Client: The target is a RidA family protein, and the site mixes exposed hydrophobic side chains with glutamates and a strand whose backbone offers hydrogen bonds. How does a nanobody cover the greasy parts while satisfying the polar ones?

The target sequence is: MSGQIARLGDGTAVAPGDLAGQVAQALRNTGRALAGADASFEDVVRLTFYVTDWAPEKIGPFMAGIESVVEELGLPWPLPPASLIGVDYLFEPDVLVELEATAIAQ

The starting nanobody is: QVQLVESGGGMVQPGGSLRLSCAASGFTHPPVLSSWVRRAPGKGPEWVSTISGDSSFISYADSVKGRFTISRDNAKNTLYLQMNSLKPEDTALYYCATLDKHRGILNLHWGQGTQVTVSS

Predicted structure:
């Protein structure tokens, strides 16, 4: 799966400056991409989050973003194996998180 | 291979206390952050508290501030959650989670959870 960021289908930025909102939207976009491949989060074997300027203080907003979409997206719990990578910069300055999902396609 | 095993859950009356433990084994590096997350029946997960590896950073969700205390014992590789003044809404499966650093990557690990039930 290509990395997903907080953008709508028309390219509109979602939740500028809001890590929780961007995490939620990246997960929504990931779910949409999985469905397009006839897959779901139950087929995901790894999640990788790239977060700009990671610091311990961001754990709360990070988890809140995931939490806000668990029921909406039917996320498996506990999540699949996951990694978080702190980075200095992502594709655009307003992008705080990028999510990459690895799934076994059907 | 990191393993996290939670314990200390049980049934308790409102106003009671419990102390949860999360024993970590098999990790090659100490965790950078350790957290408690809970999931109530029929609800999504809720972050509860986080502590850094040297205990210099501690944070709590508003719903538990003043009632819960996170701590760790690095000699025993164990994370704790002291829960006081428990309420029925604290009923949930409590998971520990760690974020450990390996080659610049922070890896998330989750335990299986320990059940806390607060009811009269």

Consultant: Every structure and outcome here is a computed view of the interface, not a measurement. Numbering runs sequentially along each chain rather than by an antibody scheme. At the start, the binder's CDR3 pairs with the target strand at A82 and L84, while its CDR1 and CDR2 meet the target helix around P56 and I59. Its framework continues along that helix and covers the target's loop residues W77 and P78. Each design is built on the best so far, the template, and compared with it.

Client: What does L99->Y + N107->L do in CDR3?

Consultant: It is predicted to be damaging. In the template, binder L99 rests against target W54, and binder N107 hydrogen bonds to target S83. Leucine's side chain cannot make that bond, but the design has no reliable placement on the target, and neither substitution can be blamed alone.

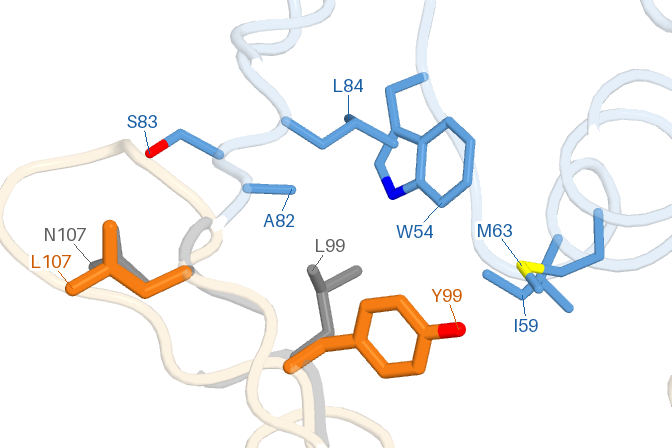
Binder L99->Y + N107->L is shown near target W54, S83 and L84, with old side chains gray, new ones orange and target residues blue. The close-ups each come from a single predicted structure, whose polar contacts are dashed; the text counts only contacts that most of the models share.

Client: And I105->Q, in the same loop?

Consultant: That is predicted to be tolerated, without a gain, so I105 stays. Glutamine lies against target I85 as isoleucine does, suggesting that this contact does not require a fully hydrophobic side chain. Elsewhere, binder Y95 loses contact with target P78.

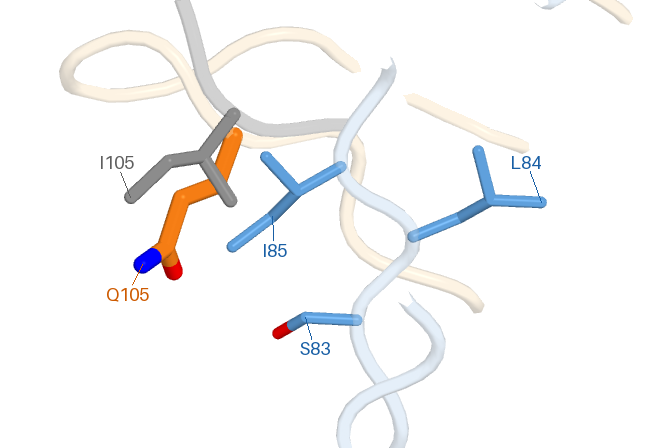
Binder I105->Q is shown beside target S83, L84 and I85.

Client: How does S35->M in CDR1 fare?

Consultant: It is expected to be a stronger binder and becomes the template. Serine only grazes target I59, whereas methionine settles against both I59 and M63. Its long, flexible, nonpolar side chain probably fills space beside the helix that serine leaves empty.

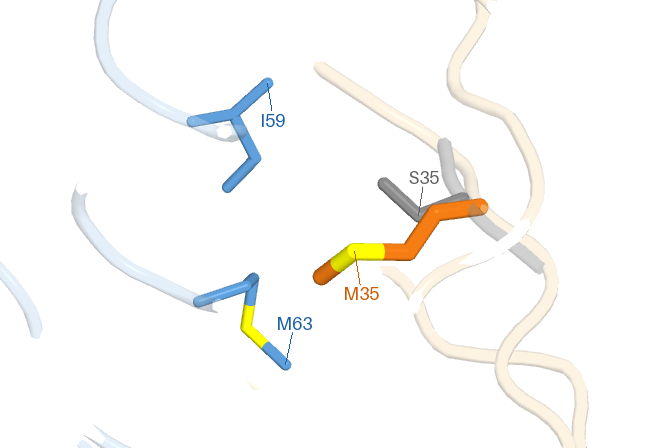
Binder S35->M is shown with target I59 and M63.

Client: What about M35->D + N107->S?

Consultant: The pair brings a large predicted loss, and no dependable pose emerges. Aspartate would put a charge where binder M35 meets target I59 and M63, while serine may be too short for the hydrogen bond from binder N107 to target S83. Either could contribute.

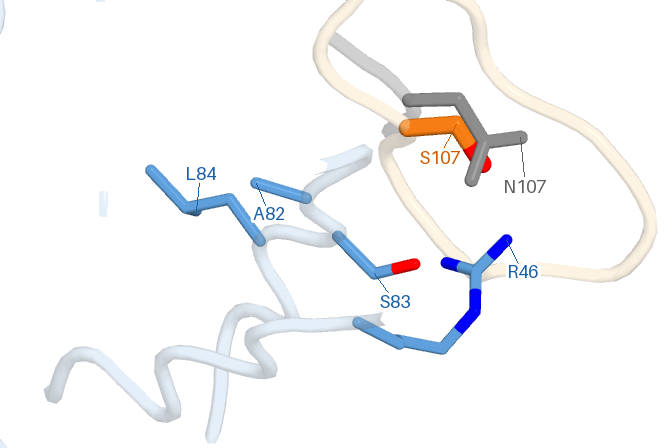
Binder N107->S is shown with target R46, A82, S83 and L84.

Client: And M35->F?

Consultant: It is level with the template by the score, so M35 remains. Phenylalanine contacts the same target residues, I59 and M63. The space apparently accepts a nonpolar ring as readily as a flexible chain.

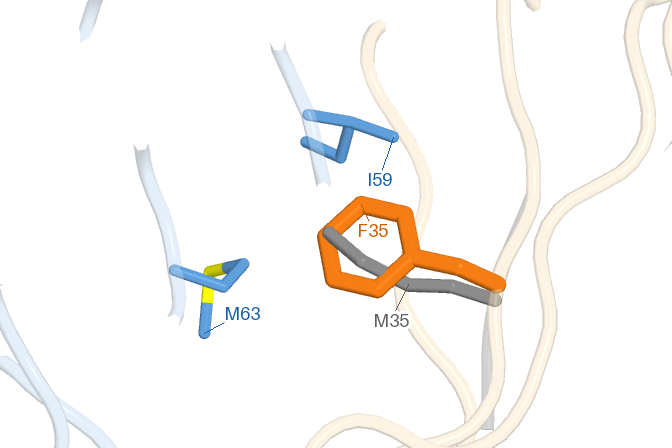
Binder M35->F is shown beside target I59 and M63.

Client: What happens with I105->L?

Consultant: The prediction is essentially unchanged, and so is the template. Leucine keeps the contact with target I85 and also reaches S83. An added contact does not necessarily make a better design.

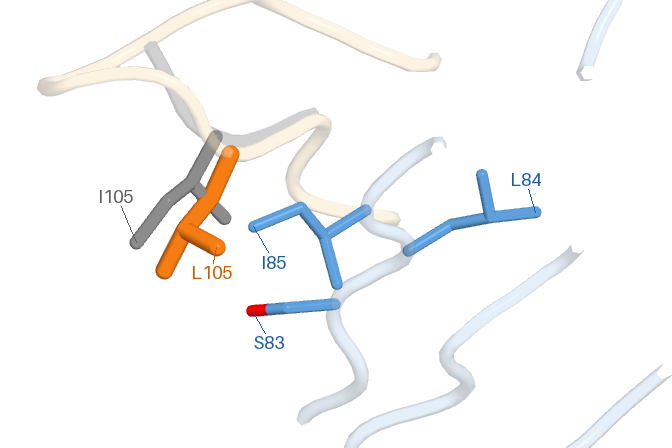
Binder I105->L is shown with target S83, L84 and I85.

Client: How about F57->I + L99->I, in CDR2 and CDR3?

Consultant: That design is expected to be a much weaker binder. In the template, binder F57 lies over target P56 and E57, while binder L99 now only brushes target W54 and I59. Isoleucine branches close to the backbone and may fit either place poorly, but with two substitutions and no trustworthy pose, the cause stays open.

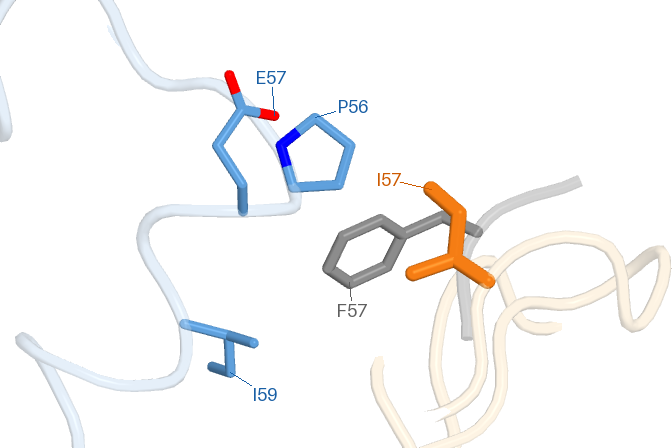
Binder F57->I is shown near target P56, E57 and I59.

Client: What does F57->H do?

Consultant: It is inferior by the score. The contacts with target P56 and E57 disappear, and histidine finds no lasting replacement. Proline rings often sit well against aromatic faces, but histidine's smaller, more polar ring seems a poor stand-in here.

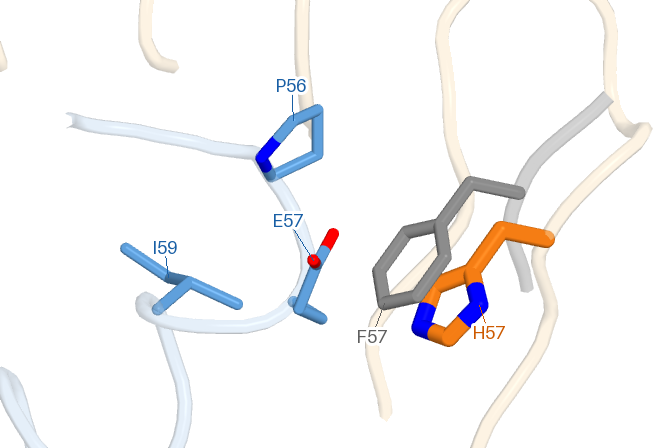
Binder F57->H is shown with target P56, E57 and I59.

Client: And L106->V in CDR3?

Consultant: It is predicted to be severely damaging. Valine retains the backbone hydrogen bond and packing with target L84, but no longer reaches target W54. Binder L33 also loses contact with target I59. Since the strand pairing survives, the shorter side chain's loss of W54 is a likely cause.

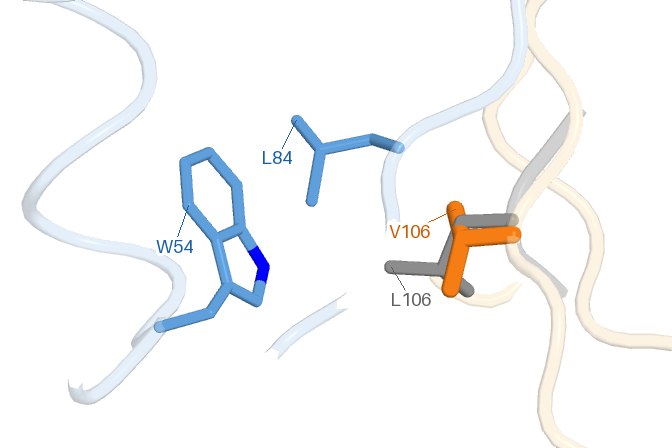
Binder L106->V is shown with target W54 and L84.

Client: What comes of M35->S + I105->V?

Consultant: The result is a predicted loss. Binder V105 keeps the contact with target I85, but S35 gives up target M63 and scarcely reaches I59, which binder L33 also leaves. The contacts point toward position 35, although this pair does not isolate it.

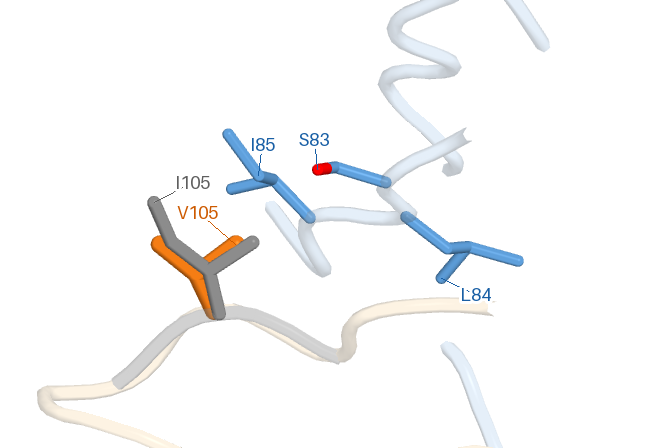
Binder I105->V is shown beside target S83, L84 and I85.

Client: How does F57->T compare?

Consultant: It is expected to be a weaker binder. Threonine makes no consistent target contact where phenylalanine covers P56 and E57. Together with the histidine result, this suggests that the start of the helix favors a broad, nonpolar surface.

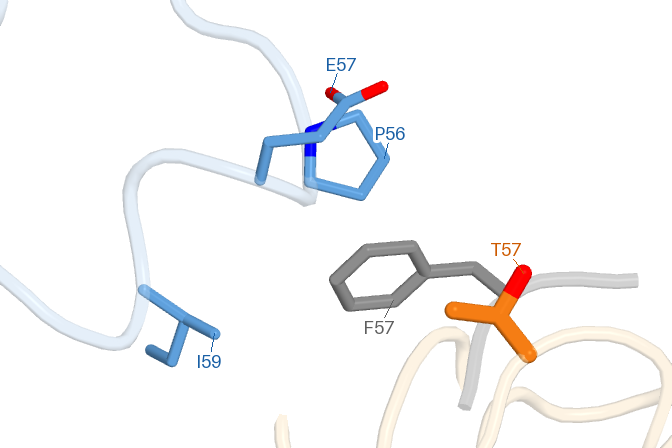
Binder F57->T is shown near target P56, E57 and I59.

Client: What about I105->V + L106->R?

Consultant: The pair is predicted to be advantageous, and both substitutions enter the template. Binder V105 still meets target I85. Binder R106, like leucine, lies against target W54 and L84 and keeps the backbone hydrogen bond to L84. Arginine has a long aliphatic stem, and its charged tip can interact favorably with a tryptophan ring. That is only a possibility, because the unchanged contacts do not explain the gain and neither substitution is isolated.

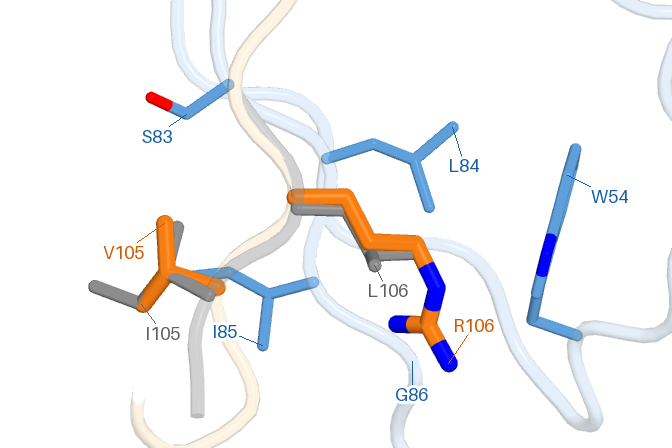
Binder I105->V + L106->R is shown with target W54, L84 and I85.

Client: And M35->Y?

Consultant: It is far inferior by the score. Methionine's fit against target I59 and M63 gives way to a complex with no reliable arrangement. Phenylalanine is tolerated here in the earlier template, so the likely trouble is tyrosine's hydroxyl, which adds length and polarity in a hydrophobic space.

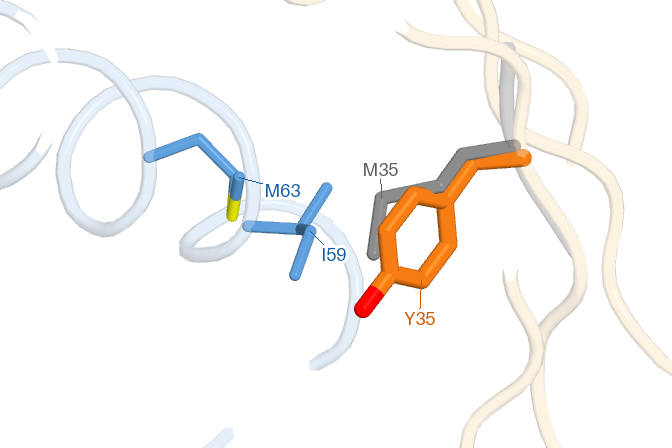
Binder M35->Y is shown with target I59 and M63.

Client: What does G104->D do in CDR3?

Consultant: It is predicted to be neutral, and G104 stays. Both residues merely skim target L84, I85 and G86, so the added charge probably remains in solvent.

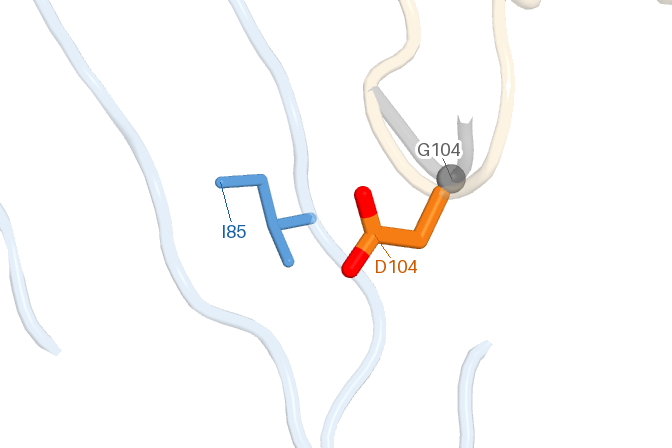
Binder G104->D is shown near target I85.

Client: How about S59->V + R106->A, in CDR2 and CDR3?

Consultant: Together they give a predicted loss. Binder position 59 has only a glancing contact with target I59, as either serine or valine. Binder A106 keeps the backbone bond and packing with target L84 but loses W54. That echoes valine at 106, though a contribution from S59->V cannot be excluded.

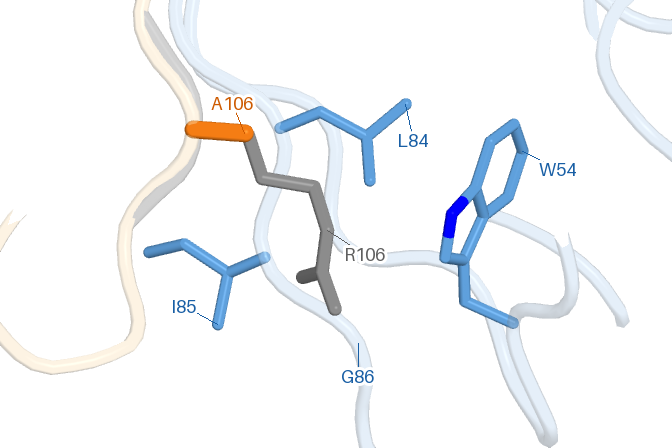
Binder R106->A is shown with target W54, L84, I85 and G86.

Client: What happens with M35->S alone?

Consultant: This design is expected to be a much weaker binder. Serine loses target M63 and hardly meets I59. Binder L33 also parts from I59, and the backbone hydrogen bond from binder G44 to target E71 goes. Filling the space at 35 may therefore help seat the nanobody along the whole helix.

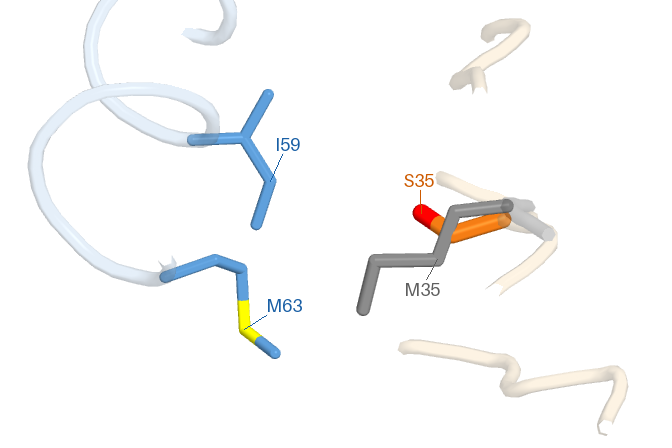
Binder M35->S is shown beside target I59 and M63.

Client: And L99->F?

Consultant: It is superior by the score and becomes the template. Leucine at this stage only grazes target I59, whereas phenylalanine rests against target L84. Binder W47 gains contact with target I59, while binder L33 loses target P56. The larger ring plausibly closes a gap beside the strand.

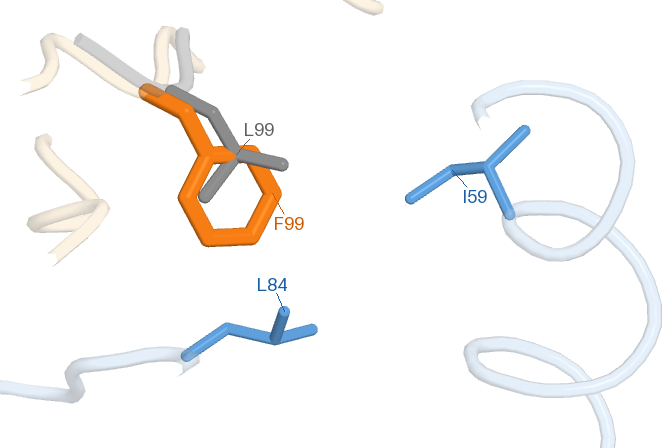
Binder L99->F is shown with target I59 and L84.

Client: What does G104->H do?

Consultant: It is predicted to be tolerated but offers no advantage, so glycine remains. Histidine, like glycine and aspartate, makes only marginal contact with target L84, I85 and G86.

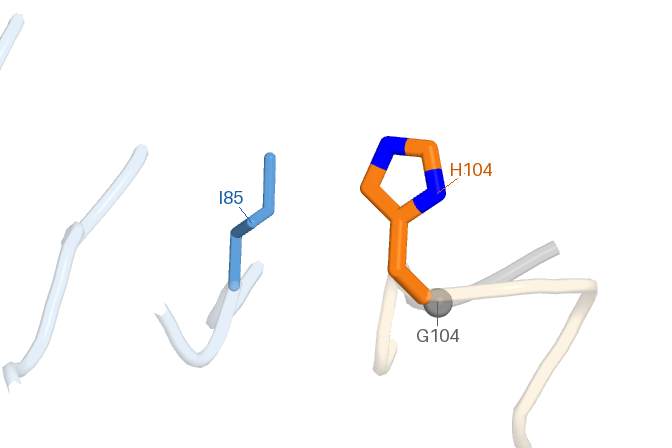
Binder G104->H is shown near target I85.

Client: Which design is best overall?

Consultant: The one carrying S35->M + L99->F + I105->V + L106->R. It is expected to be a far stronger binder than the start, and its interface is predicted with confidence.

Its sequence is: QVQLVESGGGMVQPGGSLRLSCAASGFTHPPVLSMWVRRAPGKGPEWVSTISGDSSFISYADSVKGRFTISRDNAKNTLYLQMNSLKPEDTALYYCATFDKHRGVRNLHWGQGTQVTVSS

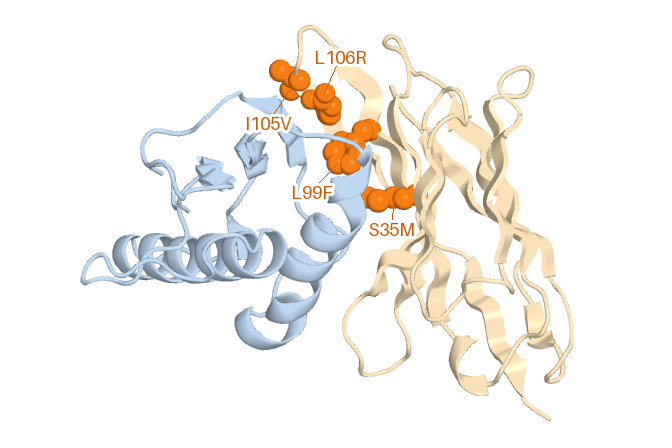
The whole final complex is shown with the target pale blue, the binder pale orange and the side chains that differ from the start as orange spheres.

Client: So what does this target want from a binder?

Consultant: The predictions favor hydrophobic cover for the helix and a CDR3 paired with the strand. Against target I59 and M63, binder position 35 does best with a sizable nonpolar side chain, methionine or phenylalanine. Phenylalanine is favored at binder 57, over target P56 and E57, and at binder 99, against target L84. Binder 106 appears to need enough reach for target W54, as leucine and arginine have, with arginine favored in combination with V105.

The best design also keeps the backbone bonds from binder 106 and 108 to target L84 and A82, and the bond from binder N107 to target S83. Its framework W47 lies along the helix, and its R39, P45, Y95 and W110 surround target W77, though no substitution tests those framework contacts. Binder 104 and 105 look permissive.

The predictions disfavor serine or tyrosine at binder 35, histidine or threonine at 57, and valine at 106. Aspartate at 35, isoleucine at 57, tyrosine or isoleucine at 99, alanine at 106 and replacements for N107 also warrant caution, though they appear only in paired substitutions.